# A minibinder against the prophage protein DUF1660

An aspartate projects from a loop of the prophage protein DUF1660 from Flavobacteriaceae, beside a helical surface of leucines and charged side chains. A 90-residue minibinder was modelled across this site. All structures and binding outcomes here were computed rather than measured.

Target sequence: MKNLYCRLFNHDFIIKSEITKFVKEYTCLNCGKQLTTSDQGELIPLTDKRRETNEELRKLYIKRRKLKKNAY

Starting binder: SSEIDRVYKEFMKLIKGNPDASKEASRVFRNGLKKFSDEEAKEFAKKLKKGRDELPDDDDALSRFLMIAFIKLHEFHDEAFEILKELLSQ

Computed backbone of the complex, before any changes:
Amino acid sequence: MKNLYCRLFNHDFIIKSEITKFVKEYTCLNCGKQLTTSDQGELIPLTDKRRETNEELRKLYIKRRKLKKNAY
Amino acid sequence: SSEIDRVYKEFMKLIKGNPDASKEASRVFRNGLKKFSDEEAKEFAKKLKKGRDELPDDDDALSRFLMIAFIKLHEFHDEAFEILKELLSQ
């Protein structure tokens, strides 16, 4: 049913989350389809395994930046 | 071991270099991981911990490093992924 909407009205992707500078998660406002950034820079489906990977990326990216600022 | 060192050095060189080399860095990493045994991938993860510590203070390099390392380790070698995750959480 929701995929039929996007056949008629195209997808309307917005950035739902910015995980790191180069890795983002997207959702379609029309049908809810979710995409993410591959390591090659392409948009690919956001699987459950990749969502898990993205969350660990977010945690470490934030922690690494804090440690670099504080380590000096 | 020698192949692990070669892949690690080439990956780190590309990550620290020109941002345009990110696709090649990903390819070098993937091609190496596909050949590694689970034990070789675990050893590689330990080297990557040292590599993270040696990155310049450059958010772009950090972002490219984490993107490629976590995505590809989790794709090919779940145990090595968990080791790197634990090492980087310390």

Initially, the binder's fourth helix ran from the target's Lys21 and Phe22 past that aspartate, Asp39, to Lys49. Its second helix met the Asp39 loop, and its fifth lay against the target's helical surface. All replacements were made in the binder.

## 1. Positions 27 and 60

With p.Arg27Glu and p.Asp60Asn, the predicted hold on the target was neither firmer nor looser than the starting design's. In the second helix, Glu27 hydrogen-bonded to target Gln40, which arginine had only grazed. In the fourth, Asn60 traded a salt bridge to target Lys21 for a hydrogen bond. Gain and loss may have cancelled, and neither replacement was kept.

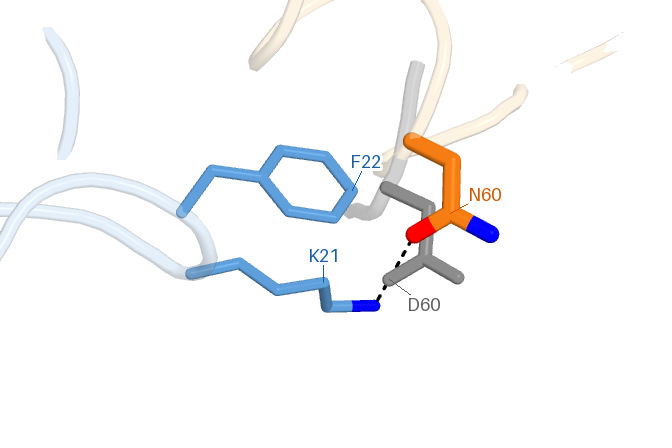
Replacement p.Asp60Asn beside target Lys21 and Phe22, with the old side chain gray, the new one orange and target residues blue. The close-ups each come from a single predicted structure, whose polar contacts are dashed; the discussion ignores those that don't recur across predictions.

## 2. Positions 27, 30, 55 and 74

Predicted affinity after p.Arg27Asn, p.Arg30Ser, p.Leu55Glu and p.His74Trp was greatly reduced, and no reliable pose emerged. Of the original residues, only His74 had been well engaged, lying against target Lys49 and Glu52 and hydrogen-bonding to Lys49 and Thr53. Tryptophan may have been too bulky there, although its effect was not isolated.

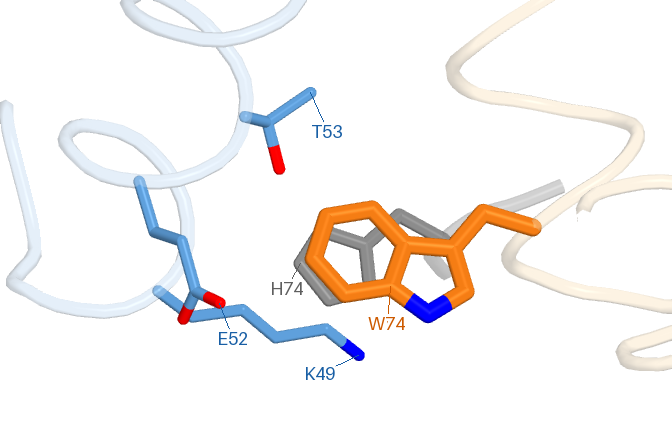
Replacement p.His74Trp near target Lys49, Glu52 and Thr53.

## 3. Positions 52, 57, 74 and 88

Together, p.Arg52Asp, p.Asp57Tyr, p.His74Phe and p.Leu88Phe were predicted to make a far poorer binder, which could not be placed with confidence. Binder Arg52 and Asp57 had made little contact, while Leu88 had rested on target Leu60. Phenylalanine lacks histidine's ring nitrogens, so lost hydrogen bonding at position 74 was one plausible cause.

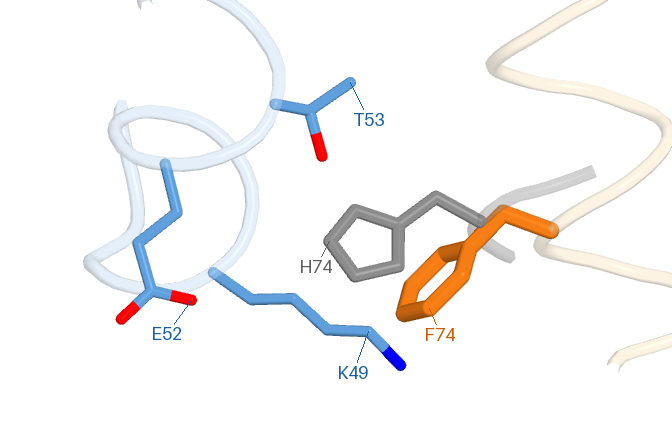
Replacement p.His74Phe near target Lys49, Glu52 and Thr53.

## 4. Positions 55 and 71

The variant with p.Leu55Glu and p.Ile71Met had much the same computed hold as the starting design. Loop position 55 stayed clear of the target. Flexible Met71 kept isoleucine's contacts with target Asp39 and Arg50 and also reached Val23 and Ser38, but binder Leu66 left target Leu60. The packing seemed merely redistributed, and the pair was dropped.

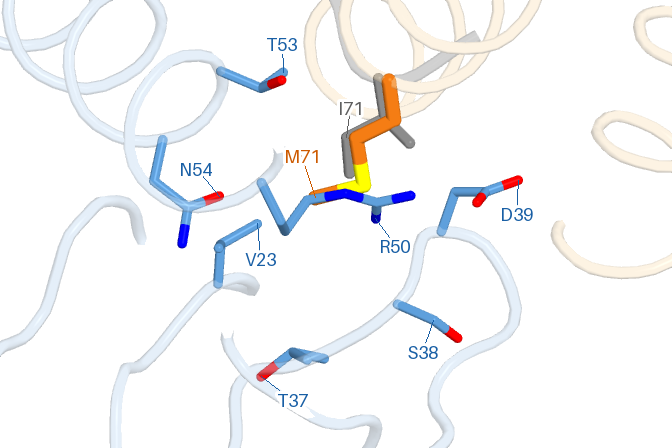
Replacement p.Ile71Met among target Val23, Ser38, Asp39 and Arg50.

## 5. Positions 72 and 88

Predicted affinity after p.Lys72Leu and p.Leu88Phe improved. Leu72 still lay against target Asp39 but gave up lysine's salt bridge, and binder Arg30 paired with the aspartate instead. In the fifth helix, Phe88 took over the contact with target Leu60, and binder Phe81 met target Thr53. A broader hydrophobic cover for Leu60 may have helped, though neither replacement was tested alone. Both were carried forward.

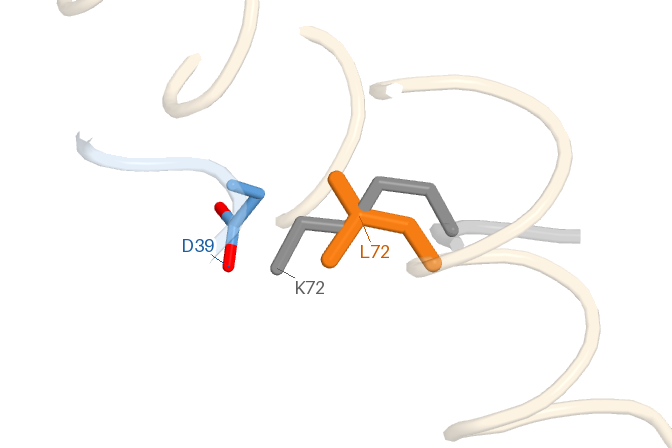
Replacement p.Lys72Leu beside target Asp39.

## 6. Positions 23, 26, 60 and 70

Against the new best design so far, p.Lys23Tyr, p.Ser26Arg, p.Asp60Glu and p.Phe70Ile were predicted to leave a much poorer binder, with no trustworthy pose. Binder Lys23 and Ser26 had hydrogen-bonded to the target's Asp39–Gln40 loop, Asp60 had paired with target Lys21, and Phe70 had covered target Glu56, Leu57 and Leu60. With so much of the interface altered, no single cause could be assigned.

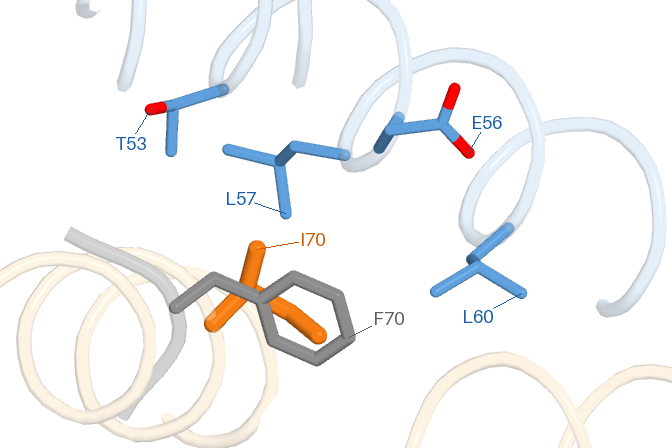
Replacement p.Phe70Ile near target Thr53, Glu56, Leu57 and Leu60.

## 7. Positions 26, 62, 66 and 75

With p.Ser26Gln, p.Leu62Met, p.Leu66Met and p.Glu75Asp, the modelled hold was far looser. Gln26 bonded to the backbone of target Asp39 and lost serine's hydrogen bond to Gln40. The methionines kept the leucines' partners, target Arg64 and Leu60. Asp75 even exchanged glutamate's like-charge approach to Asp39 for a salt bridge with target Arg50. These contacts did not readily explain so large a decline.

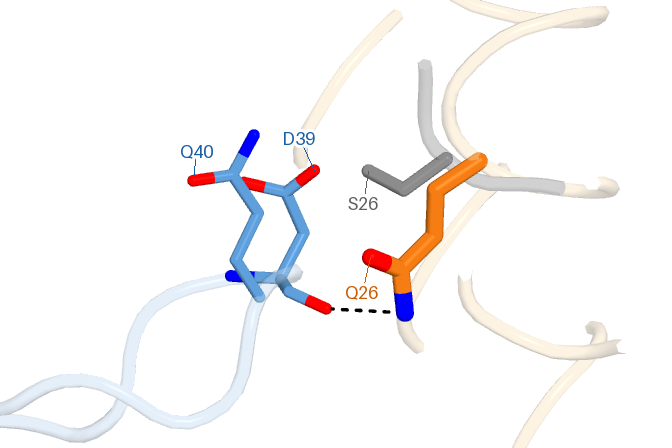
Replacement p.Ser26Gln beside target Asp39 and Gln40.

## 8. Positions 26 and 60

Computed affinity after p.Ser26Asp and p.Asp60Glu was reduced. Glu60 preserved the contacts with target Lys21 and Phe22. Asp26 still bonded to target Gln40, but set a negative charge beside Asp39, where serine had offered a hydrogen bond. Repulsion between the carboxylates was the likelier cause.

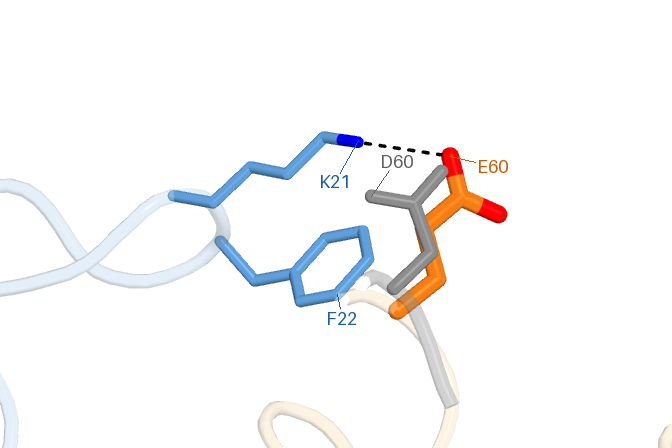
Replacement p.Asp60Glu beside target Lys21 and Phe22.

## 9. Positions 26 and 72

The pair p.Ser26His and p.Leu72Phe was predicted to leave binding essentially unchanged. His26 maintained the hydrogen bond to target Asp39 and leaned on Gln40, while Phe72 lay against Asp39 as leucine had. Binder Arg30 lost its salt bridge, and Ser63 gained a hydrogen bond to target Arg64. The site apparently tolerated both rings, but they were not adopted.

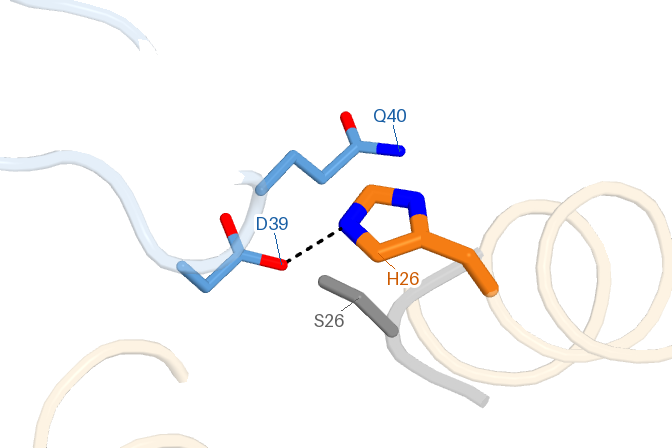
Replacement p.Ser26His beside target Asp39 and Gln40.

## 10. Positions 62, 70, 72 and 78

The variant carrying p.Leu62Phe, p.Phe70Leu, p.Leu72Thr and p.Asp78Pro had a looser predicted hold than the best design so far. The first three positions kept their target partners, with Phe62 touching only Arg64. Pro78 forfeited the salt bridge to target Lys49 and, lacking an amide hydrogen, may have disturbed the fifth helix. Smaller side chains at 70 and 72 could also have contributed.

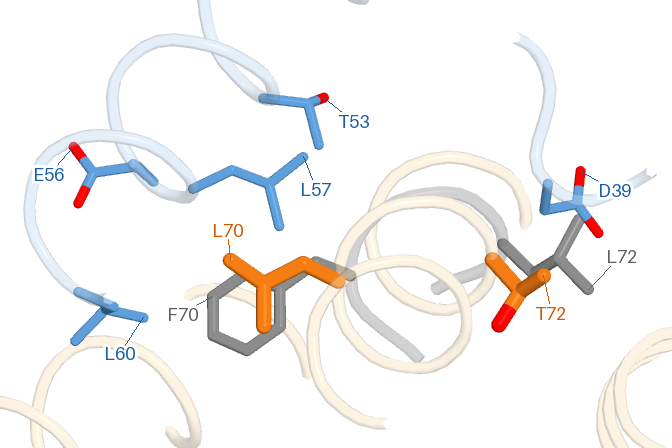
Replacements p.Phe70Leu and p.Leu72Thr near target Asp39, Glu56, Leu57 and Leu60.

## 11. Positions 74 and 89

Predicted affinity after p.His74Gly and p.Ser89Asp fell sharply. Asp89 retained serine's backbone hydrogen bond to target Lys63. Gly74, however, scarcely reached target Lys49 and lost Glu52 and Thr53, while binder Phe70 slipped off target Glu56. Together with steps 2 and 3, this suggested that histidine's size and polarity both suited this spot.

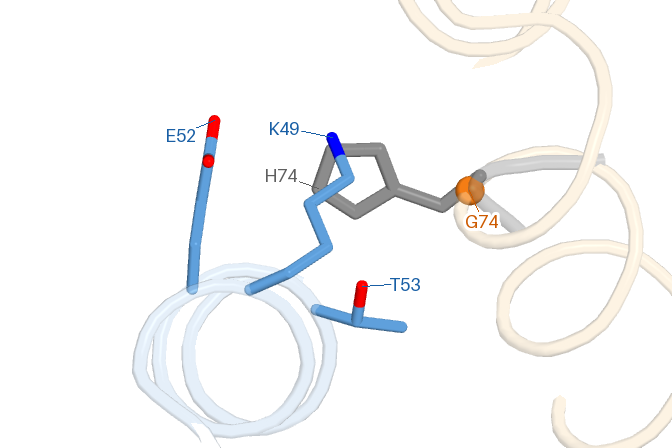
Replacement p.His74Gly near target Lys49, Glu52 and Thr53.

## 12. Positions 26 and 72

Introducing p.Ser26Leu and p.Leu72Met was expected to yield a far poorer binder. Met72 stayed against target Asp39, but Leu26 only brushed it and lost both of serine's hydrogen bonds. Binder Ile71 also left Asp39, and binder Arg64 left target Phe22. A hydrocarbon at position 26 probably served this polar loop badly.

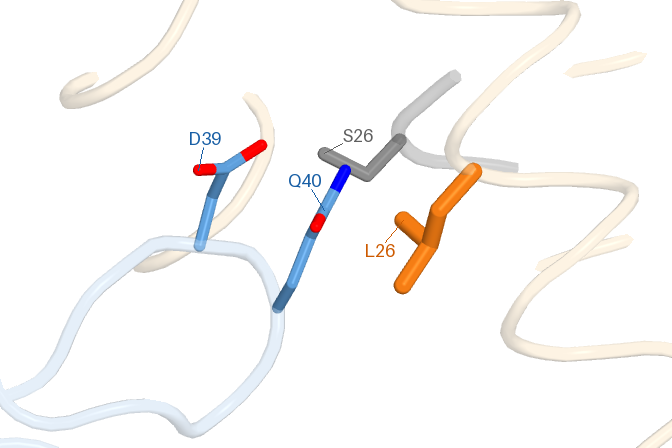
Replacement p.Ser26Leu beside target Asp39 and Gln40.

## 13. Positions 52, 59, 62 and 67

With p.Arg52Tyr, p.Asp59Glu, p.Leu62Phe and p.Met67Gln, the predicted hold was firmer than that of the best design so far. In the third helix, Tyr52 removed a positive charge near target Arg64, lay against that residue and made a backbone hydrogen bond with it. Glu59 gave up aspartate's salt bridges to target Arg64 and Lys68, pairing with Arg65 and hydrogen-bonding to Tyr61.

Phe62 now spread across target Tyr61, Arg64 and Arg65. Gln67 kept methionine's contact with target Val23, touched Asp39 and bonded to the backbone of Ser38. Relieved repulsion, wider packing and new hydrogen bonds could each have helped, and step 10 suggested that Phe62 depended on its neighbours. All four replacements were carried forward.

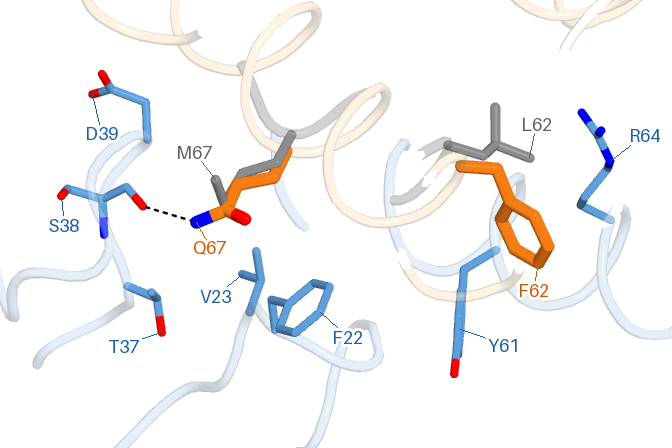
Replacements p.Met67Gln and p.Leu62Phe near target Val23, Ser38, Asp39, Tyr61 and Arg64.

## 14. Positions 29 and 89

Modelled affinity after p.Phe29Val and p.Ser89His was about the same. Position 29, in the second helix, made no lasting target contact before or after. His89 hydrogen-bonded to target Glu56, whereas serine had only skimmed Lys63. A bond so near the binder's end may have been worth little, and neither replacement was retained.

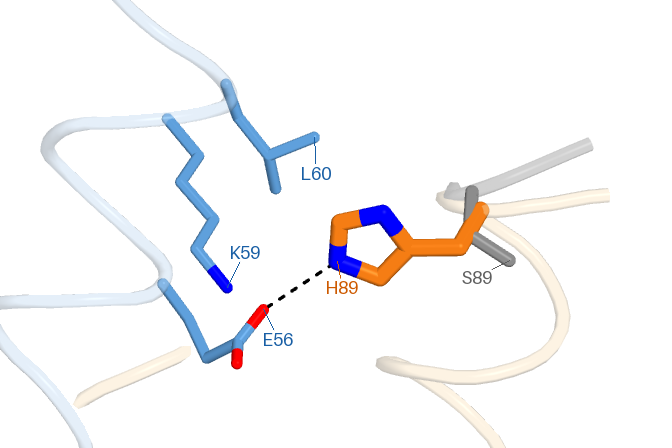
Replacement p.Ser89His near target Glu56, Lys59 and Leu60.

## 15. Positions 62 and 85

Against the best design so far, p.Phe62Thr and p.Lys85Asn were predicted to make a poorer binder. Small Thr62 touched target Arg64 but lost Tyr61 and Arg65, and binder Tyr52 and Leu55 lost their backbone hydrogen bonds to that Arg64. Neutral Asn85 stayed against target Glu56 but lacked lysine's salt bridge to Glu52. Either loss could have mattered.

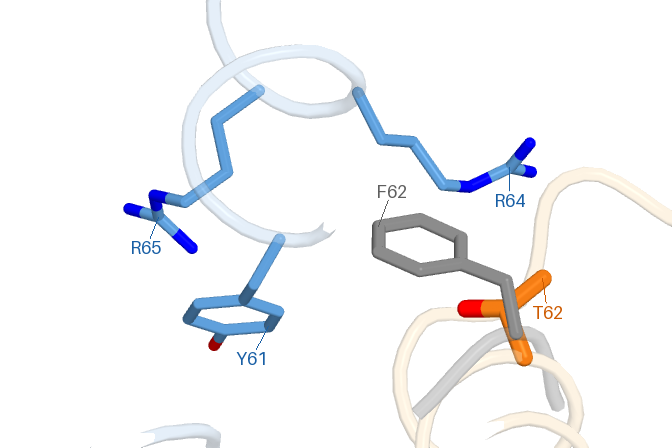
Replacement p.Phe62Thr beside target Tyr61, Arg64 and Arg65.

## 16. Positions 26, 55, 64 and 90

With p.Ser26His, p.Leu55Trp, p.Arg64Tyr and p.Gln90Trp, the computed hold was looser. His26 kept the bond to target Asp39, Tyr64 stayed on target Phe22, and terminal Trp90 settled against target Lys63. Trp55, however, lost leucine's backbone hydrogen bond to target Arg64, and binder Tyr52 also left that arginine. The bulky indole may have rearranged the loop.

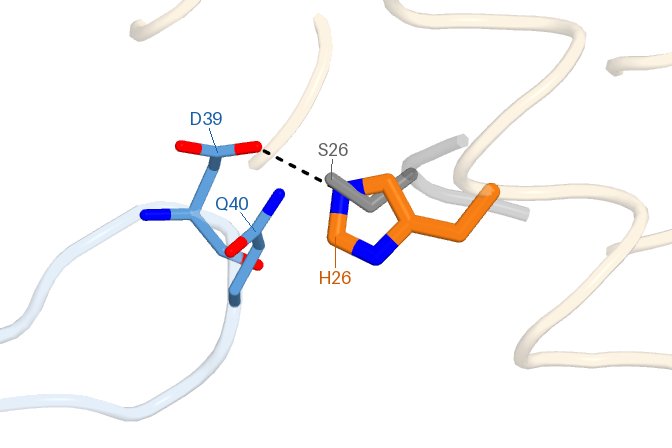
Replacement p.Ser26His beside target Asp39 and Gln40.

## The final design

The best design overall came from step 13 and carried p.Arg52Tyr, p.Asp59Glu, p.Leu62Phe, p.Met67Gln, p.Lys72Leu and p.Leu88Phe. It was predicted to bind far better than the starting design, through a confidently modelled interface.

Final binder: SSEIDRVYKEFMKLIKGNPDASKEASRVFRNGLKKFSDEEAKEFAKKLKKGYDELPDDEDAFSRFLQIAFILLHEFHDEAFEILKELFSQ

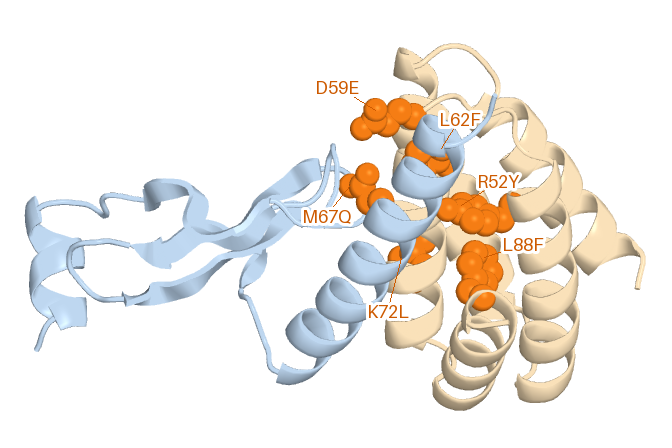
The whole final complex, with the target pale blue, the binder pale orange and side chains differing from the start as orange spheres.

## What the target wants

Since replacements came in groups, these preferences remain inferences. Around target Asp39, the predictions favored a hydrogen-bond donor at binder position 26 (serine, with histidine tolerated), a polar Gln67 and a large hydrophobic residue at 72. Against the target's helical surface, they favored His74 beside Thr53, with Leu66, Phe70 and Phe88 covering Leu60. At target Tyr61, Arg64 and Arg65, they favored binder Tyr52, Glu59 and Phe62 together. Binder Asp60, Asp78 and Lys85 supplied opposite charges for target Lys21, Lys49 and Glu52.

The predictions argued against acidic or purely hydrophobic side chains at binder position 26, and against glycine, phenylalanine or tryptophan at 74. More tentatively, they disfavored smaller residues at 62 and 70, tryptophan at 55 and proline at 78.